The target is 60S ribosomal protein L28 from Mucorales, possibly a single domain of it.

Target sequence: MRHFHLKRNQYWRPIVNLDQIWSLAGEGVREKYKNTEKVPVVDALQNGYGKVLAKGKVGQPIIVRTRFVSRRAEEKIKAAGGVVELIA

Starting nanobody, numbered sequentially along the chain: QVQLQESGGGLVQPGGSLRLSCAASGDISRFNGMGWYRQAPGHQRELVAVKTRDGSTEYTESVKGRFTISRDNARKMVYLQMNSLKPEDTAVYYCNALLLRRDGGDYYRHDYWGQGTQVTVSS

Computed backbone of the complex, before any changes:
């Protein structure tokens, strides 16, 4: 299914920093998963972001799906117990 | 089930050095990350250093250049070399191992923790 909004976001390639990554997961998701075994997944591309950058703290395990991630952002995600999944 | 046991903590003068050791009861090569956290009275536990399975390292900013993490899978050991110690480094240091597993479309974590070893840096 084609969507004009999605095509526009794709060419925009905006950035998101780690201090905003939890807001993409949804309201209250960080607290909901804080003391559980389940690790939430956030897809930055589906949320309209082309690159994940390192400003801010991760602080808790998260799986980040993204087209691009800075080296420092990936290091912070892995150090918090998460994984970056690169997508085309 | 893996058990972790820290050693090497103690009392040291500012500017001094300590080497923390963490002995694991089983194979550590399967963990996604192993490392060290610390907790001072009245503070939350914070990451100090982690070495991931792929060999990457991460340090909290306040210890960069002073602390070095290393991992010996054959001996089932993780070490933290702490140089140029400051009073702000005073805390209980905990060894941690993280297993991240995937089950269907979901990801799950399990953390293993040691009992902690006290590090005190006094003037």
């Amino acid at each position: 299914m084609r969507h004009f909004h999605l095509k526009r976001n794709q060419y925009w390639r905006p950035i998101v920093n780690l201090d905003q990554i939890w807001s993409l997961a949804g309201e209250g998701v960080r607290e909901k998963y804080k003391n559980t075994e389940k690790v939430p997944v956030v897809d930055a591309l589906q949320n309209g972001y082309g690159k994940v950058l390192a400003k801010g703290k991760v602080g808790q395990p998260i799986i980040v799906r993204t087209r691009f991630v800075s080296r420092r952002a990936e290091e912070k995600i892995k150090a918090a117990g998460g994984v970056v999944e690169l997508i085309a | 089930q893996v058990q972790l046991q820290e050693s090497g903590g103690g009392l040291v003068q500012p500017g001094g050095s300590l080497r923390l050791s963490c002995a694991a009861s089983g194979d550590i090569s399967r963990f996604n990350g192993m490392g060290w956290y610390r907790q001072a009275p009245g503070h939350q536990r914070e990451l100090v250093a982690v070495k991931t399975r792929d060999g990457s390292t991460e340090y909290t900013e306040s210890v960069k250049g002073r602390f070095t993490i290393s991992r010996d899978n054959a001996r089932k050991m993780v070490y933290l070399q702490m140089n140029s110690l400051k009073p702000e480094d005073t805390a209980v240091y905990y060894c941690n191992a993280l297993l991240l597993r995937r089950d269907g479309g979901d990801y799950y974590r399990h953390d293993y923790w040691g009992q902690g070893t006290q590090v005190t840096v006094s003037s």

All structures and binding changes described here are computational predictions, not laboratory measurements.

Trial 1 changes binder aspartate 106 to threonine, and predicted binding is essentially unchanged. In CDR3, Asp106 lies against target Lys38 and forms a salt bridge with it. Threonine keeps the packing without the charge, so the bridge appears dispensable. The starting design remains the parent, the running best on which each trial builds, and only an improvement displaces it.

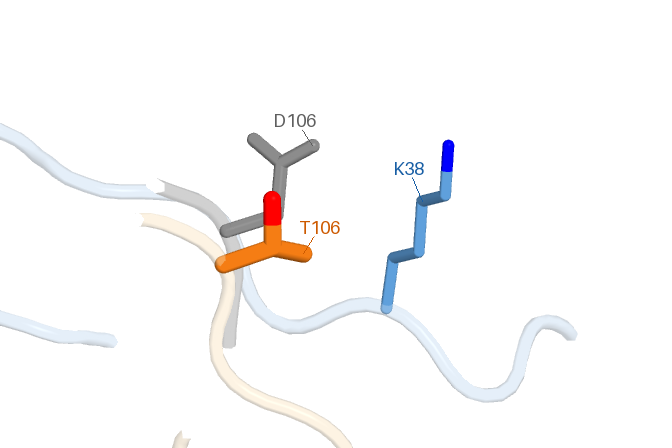
Aspartate 106 to threonine beside target Lys38, with the old side chain gray, the new one orange and the target blue. Only one of the repeated predictions is pictured each time, with dashes for its possible hydrogen bonds; the description keeps to bonds found in a majority of the models.

Trial 2, tyrosine 107 to glutamine in CDR3, is predicted to be severely damaging. Tyr107 makes a backbone hydrogen bond with target Val39, rests on Val41, Ile63 and Glu85, and also hydrogen bonds to Glu85. The variant cannot be placed reliably on the target, possibly because glutamine lacks a broad ring to cover this partly hydrophobic surface.

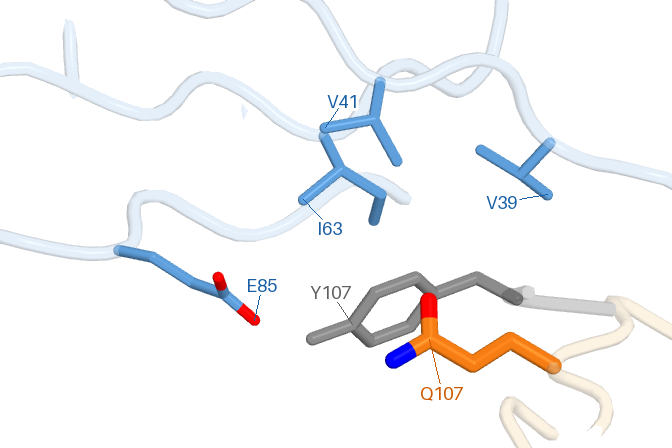
Tyrosine 107 to glutamine, overlaid on the parent's pose, with target Val39, Val41, Ile63 and Glu85.

In trial 3, changing leucine 100 to tyrosine greatly reduces predicted binding. This CDR3 leucine makes a hydrophobic contact with target Val83, whereas the variant has no dependable binding mode. A larger, more rigid side chain may not fit here.

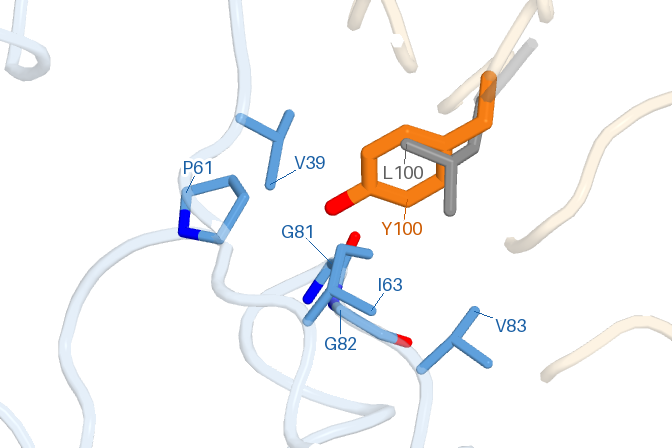
Leucine 100 to tyrosine, overlaid on the parent's pose, near target Val39, Ile63 and Val83.

Trial 4 combines tyrosine 107 to asparagine with tyrosine 108 to aspartate, and predicted binding is sharply reduced. In the parent, Tyr107 covers target Val41 and Ile63, while Tyr108 lies against Glu37 and Lys38. The variant's placement is uncertain. Losing both rings and introducing an acid near Glu37 could each contribute.

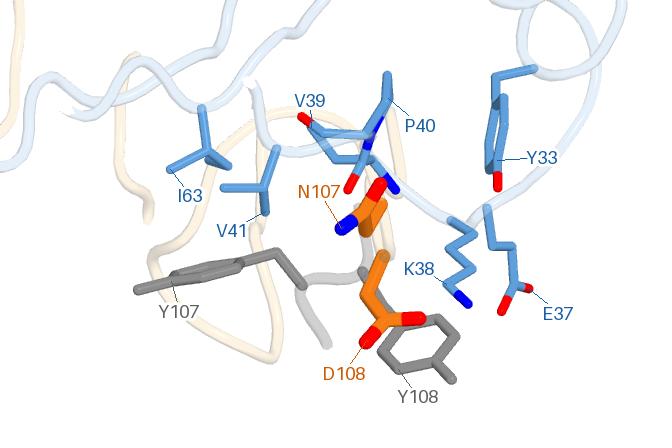
Tyrosine 107 to asparagine and tyrosine 108 to aspartate, overlaid on the parent's pose, near target Glu37, Lys38, Val41 and Ile63.

Trial 5 changes glutamate 58 to valine in CDR2, which reduces predicted binding. Glu58 touches Ala79 on a target helix and sits near the like charge of Glu75. Valine contacts both without that repulsion, and binder Leu100 gains a contact with target Gly82. These contacts do not explain the loss.

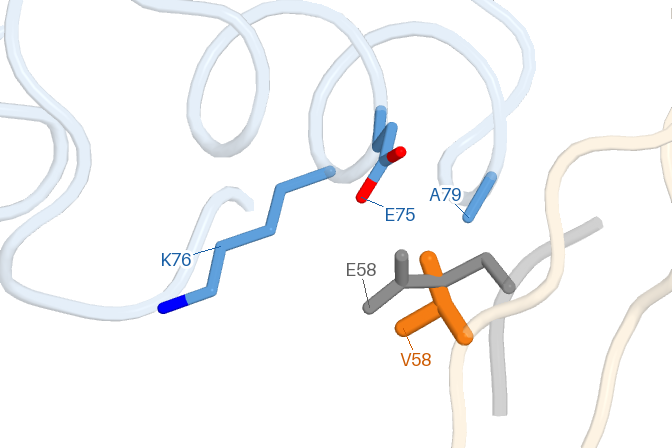
Glutamate 58 to valine with target Glu75, Lys76 and Ala79.

Threonine 52 to alanine and leucine 100 to phenylalanine, paired in trial 6, are predicted to be highly damaging. The parent's Thr52, in CDR2, meets target Lys78, and its Leu100 meets Val83. No clear arrangement emerges for the variant. This fits a poor tolerance of rings at position 100, although trimming Thr52 may also matter.

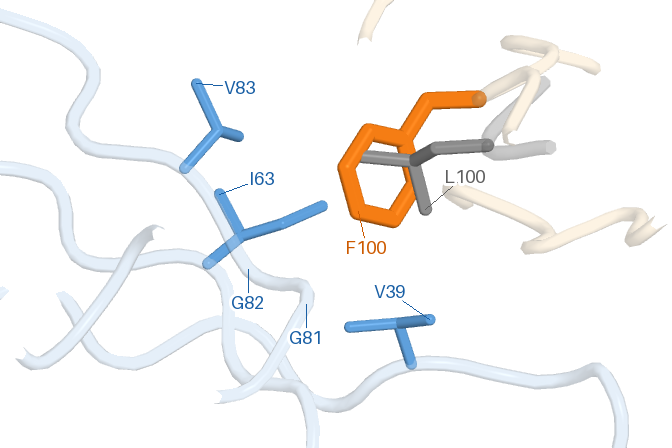
Leucine 100 to phenylalanine near target Val39, Ile63 and Val83.

In trial 7, aspartate 106 to asparagine accompanies tyrosine 108 to asparagine, and predicted binding is strongly reduced. Both original residues lean on target Lys38, with Tyr108 also reaching Glu37, but the new contacts cannot be assigned. Since trial 1 tolerates losing the salt bridge, the missing ring is the likelier cause, though it is not tested alone.

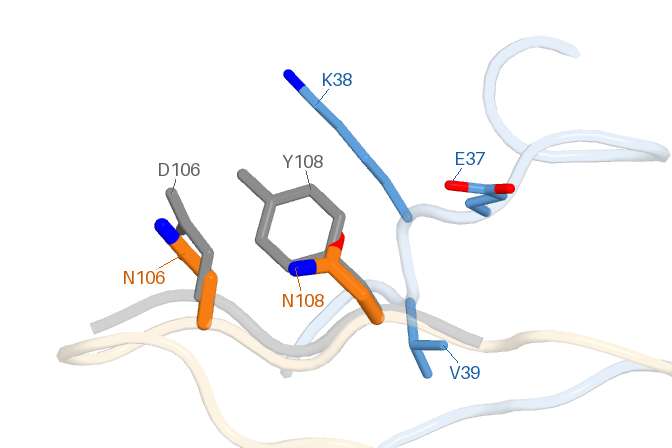
Aspartate 106 to asparagine and tyrosine 108 to asparagine with target Glu37, Lys38 and Val39.

Trial 8, valine 50 to aspartate in CDR2, is predicted to be very damaging. Val50 sits against target Ala79, and the variant has no well-defined position. A carboxylate is probably costly to shield from water beside a methyl group that offers it no polar partner.

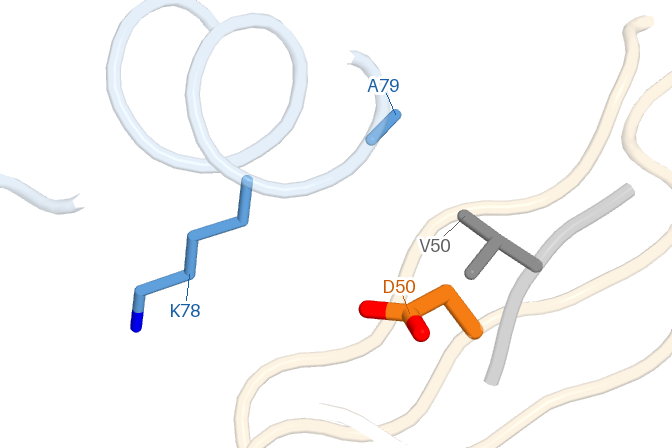
Valine 50 to aspartate beside target Lys78 and Ala79.

Trial 9 changes arginine 101 to serine and arginine 109 to lysine, both in CDR3, and predicted binding is improved. Neither residue at position 101 touches the target consistently. Lys109 preserves the arginine's backbone hydrogen bond with target Glu37 and its packing against Glu37, Val39 and Pro61, and adds a hydrogen bond to the backbone of Thr36. Elsewhere, binder Leu100 gains contact with target Gly82, and binder Glu58 is no longer close to target Glu75. The added bond may help, but the two replacements are not separated. Both pass into the new parent.

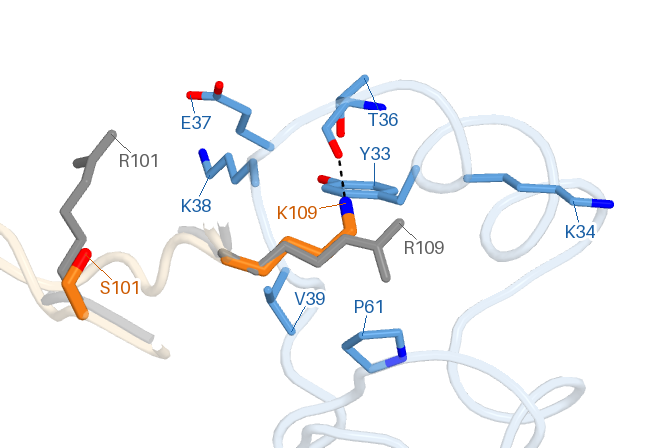
Arginine 101 to serine and arginine 109 to lysine with target Thr36, Glu37, Val39 and Pro61.

In trial 10, serine 56 to isoleucine in CDR2 is predicted to be advantageous. Serine touches only target Glu75, whereas isoleucine also reaches Lys78. The larger hydrophobic group plausibly covers the aliphatic stems of these charged helix residues. This variant becomes the parent.

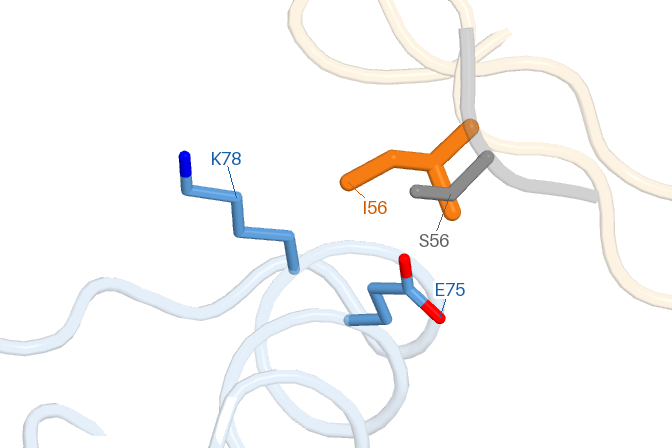
Serine 56 to isoleucine beside target Glu75 and Lys78.

Trial 11 joins leucine 100 to glutamate with tyrosine 107 to glycine, greatly reducing predicted binding. The parent uses these side chains to cover target Val83 and Ile63, respectively, and the variant cannot be positioned with confidence. Putting a charge at one hydrophobic contact while removing the other probably undermines the patch.

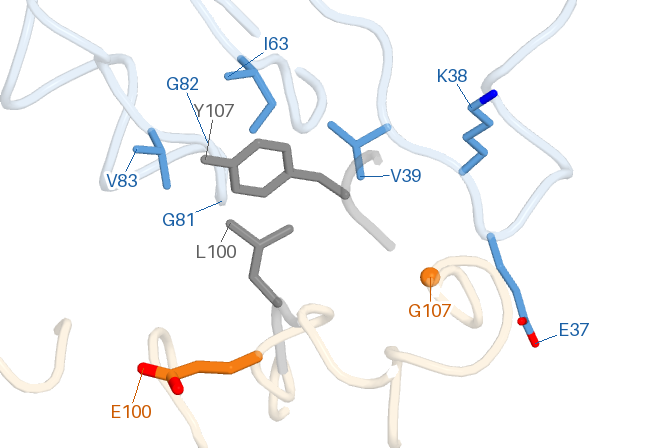
Leucine 100 to glutamate and tyrosine 107 to glycine, overlaid on the parent's pose, near target Val39, Ile63 and Val83.

With glutamate 58 to isoleucine and tyrosine 107 to glutamate in trial 12, predicted binding is severely reduced. In the current parent, Glu58 forms a salt bridge with target Arg72 and is again near Glu75. The variant's geometry is unresolved, but isoleucine cannot keep that bridge, and an acid at position 107 could repel target Glu85 while leaving Ile63 uncovered.

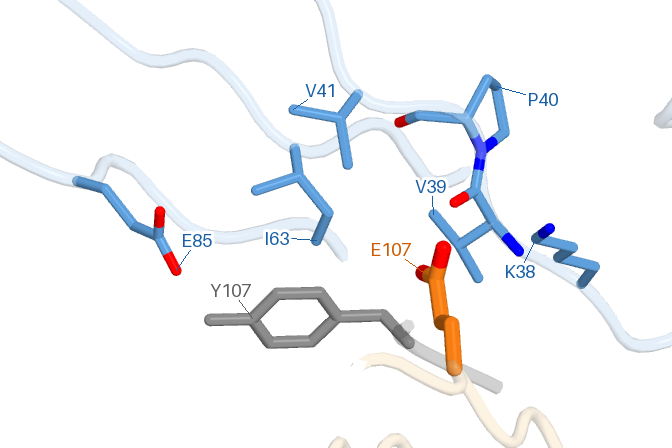
Tyrosine 107 to glutamate, overlaid on the parent's pose, near target Val39, Ile63 and Glu85.

Trial 13 changes aspartate 54 to tyrosine and isoleucine 56 to lysine, a pair predicted to be strongly damaging. Both original CDR2 residues engage target Lys78, Asp54 through a salt bridge and Ile56 through packing. The new complex is too uncertain to interpret, but removing an acid and adding a positive charge beside Lys78 is likely unfavorable.

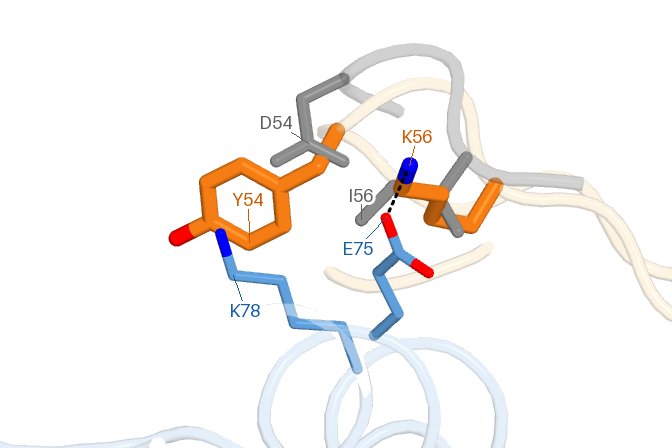
Aspartate 54 to tyrosine and isoleucine 56 to lysine with target Glu75 and Lys78.

Trial 14 repeats tyrosine 107 to glutamine on the current parent, and predicted binding is again greatly reduced. The tyrosine's contacts with target Val39, Ile63 and Glu85 give way to an ill-defined complex. The gains made elsewhere apparently cannot compensate for this ring.

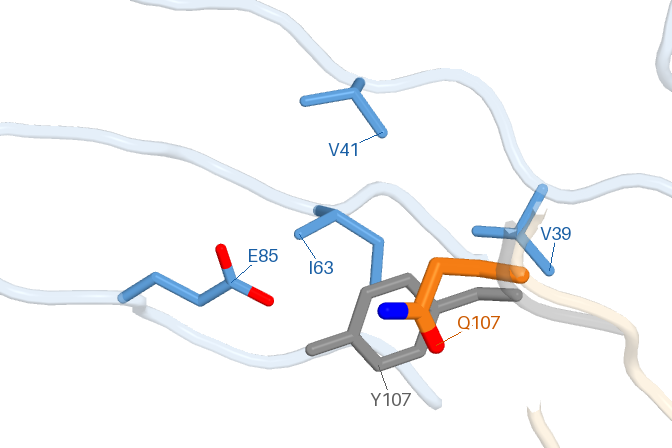
Tyrosine 107 to glutamine with target Val39, Val41, Ile63 and Glu85.

Glutamate 58 to leucine, in trial 15, is predicted to be damaging. Leucine keeps the contact with target Ala79 and avoids repelling Glu75, but gives up the salt bridge to Arg72. That loss may contribute, yet valine also fares worse than a parent lacking the bridge, so the preference for glutamate is only partly explained.

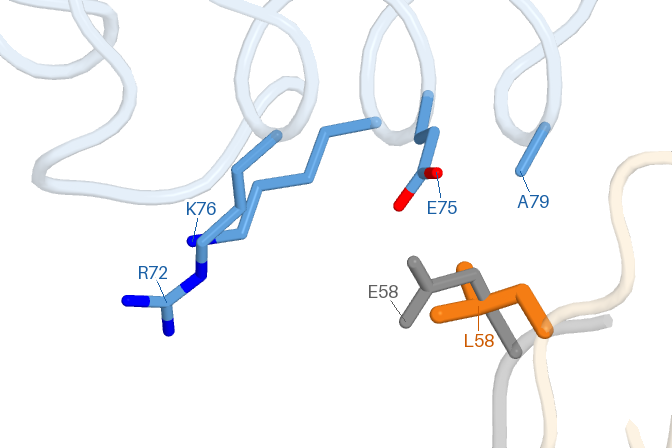
Glutamate 58 to leucine with target Arg72, Glu75, Lys76 and Ala79.

Trial 16 pairs glutamate 58 to isoleucine with tyrosine 108 to histidine, and predicted binding is much reduced. Ile58 still meets target Ala79 but has no bridge to Arg72. His108 only grazes target Glu37, Lys38 and Val39, where tyrosine rests against the first two, and binder Asp106 loses its packing against Lys38. The loss exceeds that of either single replacement at position 58, suggesting an added cost from loosening CDR3.

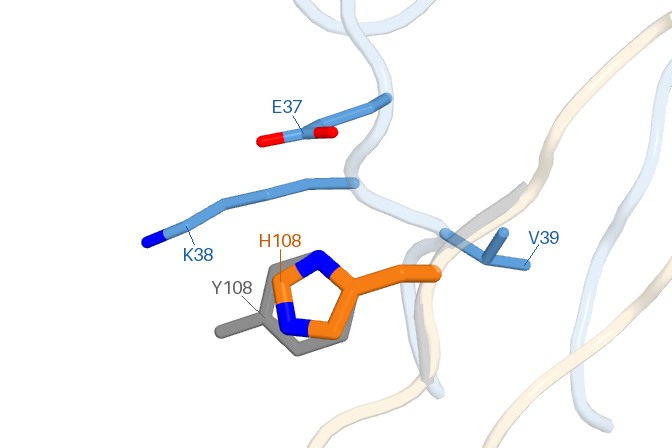
Tyrosine 108 to histidine beside target Glu37, Lys38 and Val39.

In trial 17, threonine 52 to tyrosine together with histidine 110 to glutamate is predicted to be severely damaging. Thr52 contacts target Lys78, while His110 in CDR3 just brushes Glu37. The variant yields no trustworthy placement. Crowding against the helix and repulsion from Glu37 are both possible causes.

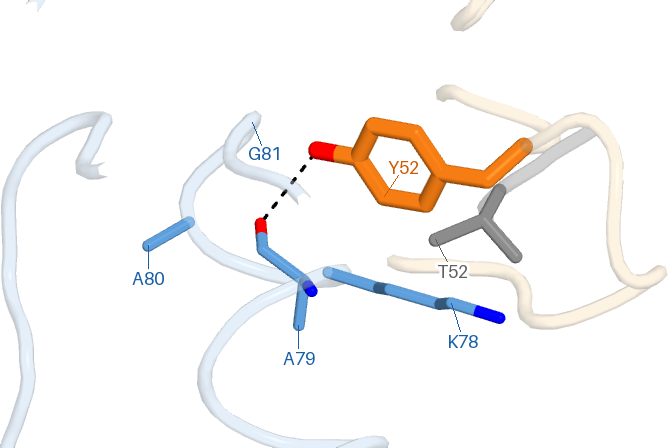
Threonine 52 to tyrosine near target Lys78, Ala79, Ala80 and Gly81.

Trial 18 changes glycine 33 to arginine and tyrosine 107 to tryptophan, improving predicted binding. Gly33 in CDR1 has no consistent contact, whereas arginine hydrogen bonds to the backbone of target Ala79 and Ala80 and lies against Gly81. Exposed carbonyls at a helix end generally suit such a positively charged donor. Trp107 retains the backbone bond with target Val39 and the packing against Ile63 and Glu85, loses the hydrogen bond to Glu85, and reaches Val83. Aromatic coverage thus seems more important than the tyrosine hydroxyl. Either replacement could account for the gain, and both are kept.

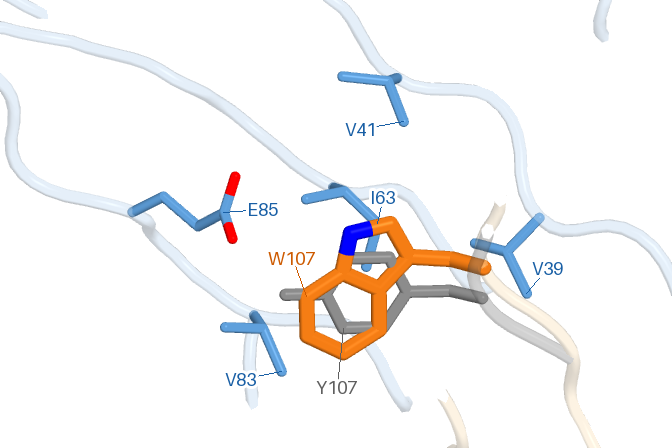
Tyrosine 107 to tryptophan with target Val39, Val41, Ile63, Val83 and Glu85.

The best design overall carries Arg33, Ile56, Ser101, Trp107 and Lys109. Its predicted binding is greatly improved over the start, and its interface is modelled with confidence.

Final sequence: QVQLQESGGGLVQPGGSLRLSCAASGDISRFNRMGWYRQAPGHQRELVAVKTRDGITEYTESVKGRFTISRDNARKMVYLQMNSLKPEDTAVYYCNALLLSRDGGDWYKHDYWGQGTQVTVSS

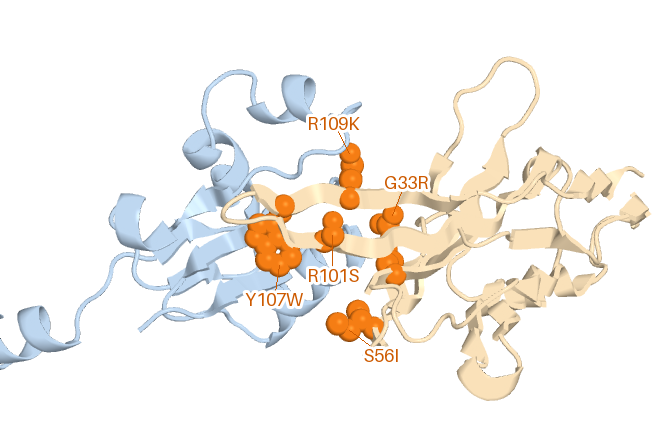
The whole final complex, with the target pale blue, the binder pale orange and side chains that differ from the start as orange spheres.

Against this target, the predictions favor a CDR3 that pairs its backbone with target Glu37 and Val39 and covers the hydrophobic surface around Ile63 and Val83. On the binder, that means a large aromatic at position 107, leucine at 100 and, judging from combined replacements, tyrosine at 108. Lysine at 109 adds a bond to target Thr36, while the charge at 106 appears optional. Binder Arg102 also bridges to target Glu85 in the final model, close to the like charge of Arg65, but its contribution is untested.

Along the target helix, the favored binder has valine at 50 against Ala79, isoleucine at 56 across Glu75 and Lys78, and glutamate at 58 near Arg72. Paired replacements also support a compact threonine at 52 and an acid at 54 beside target Lys78, and arginine at 33 at the helix end. The predictions argue against glutamine at 107, tyrosine at 100, an acid at 50 and aliphatic residues at 58. Less directly, they disfavor other nonaromatic residues at 107, phenylalanine or an acid at 100, smaller polar residues at 108 and a positive charge at 56.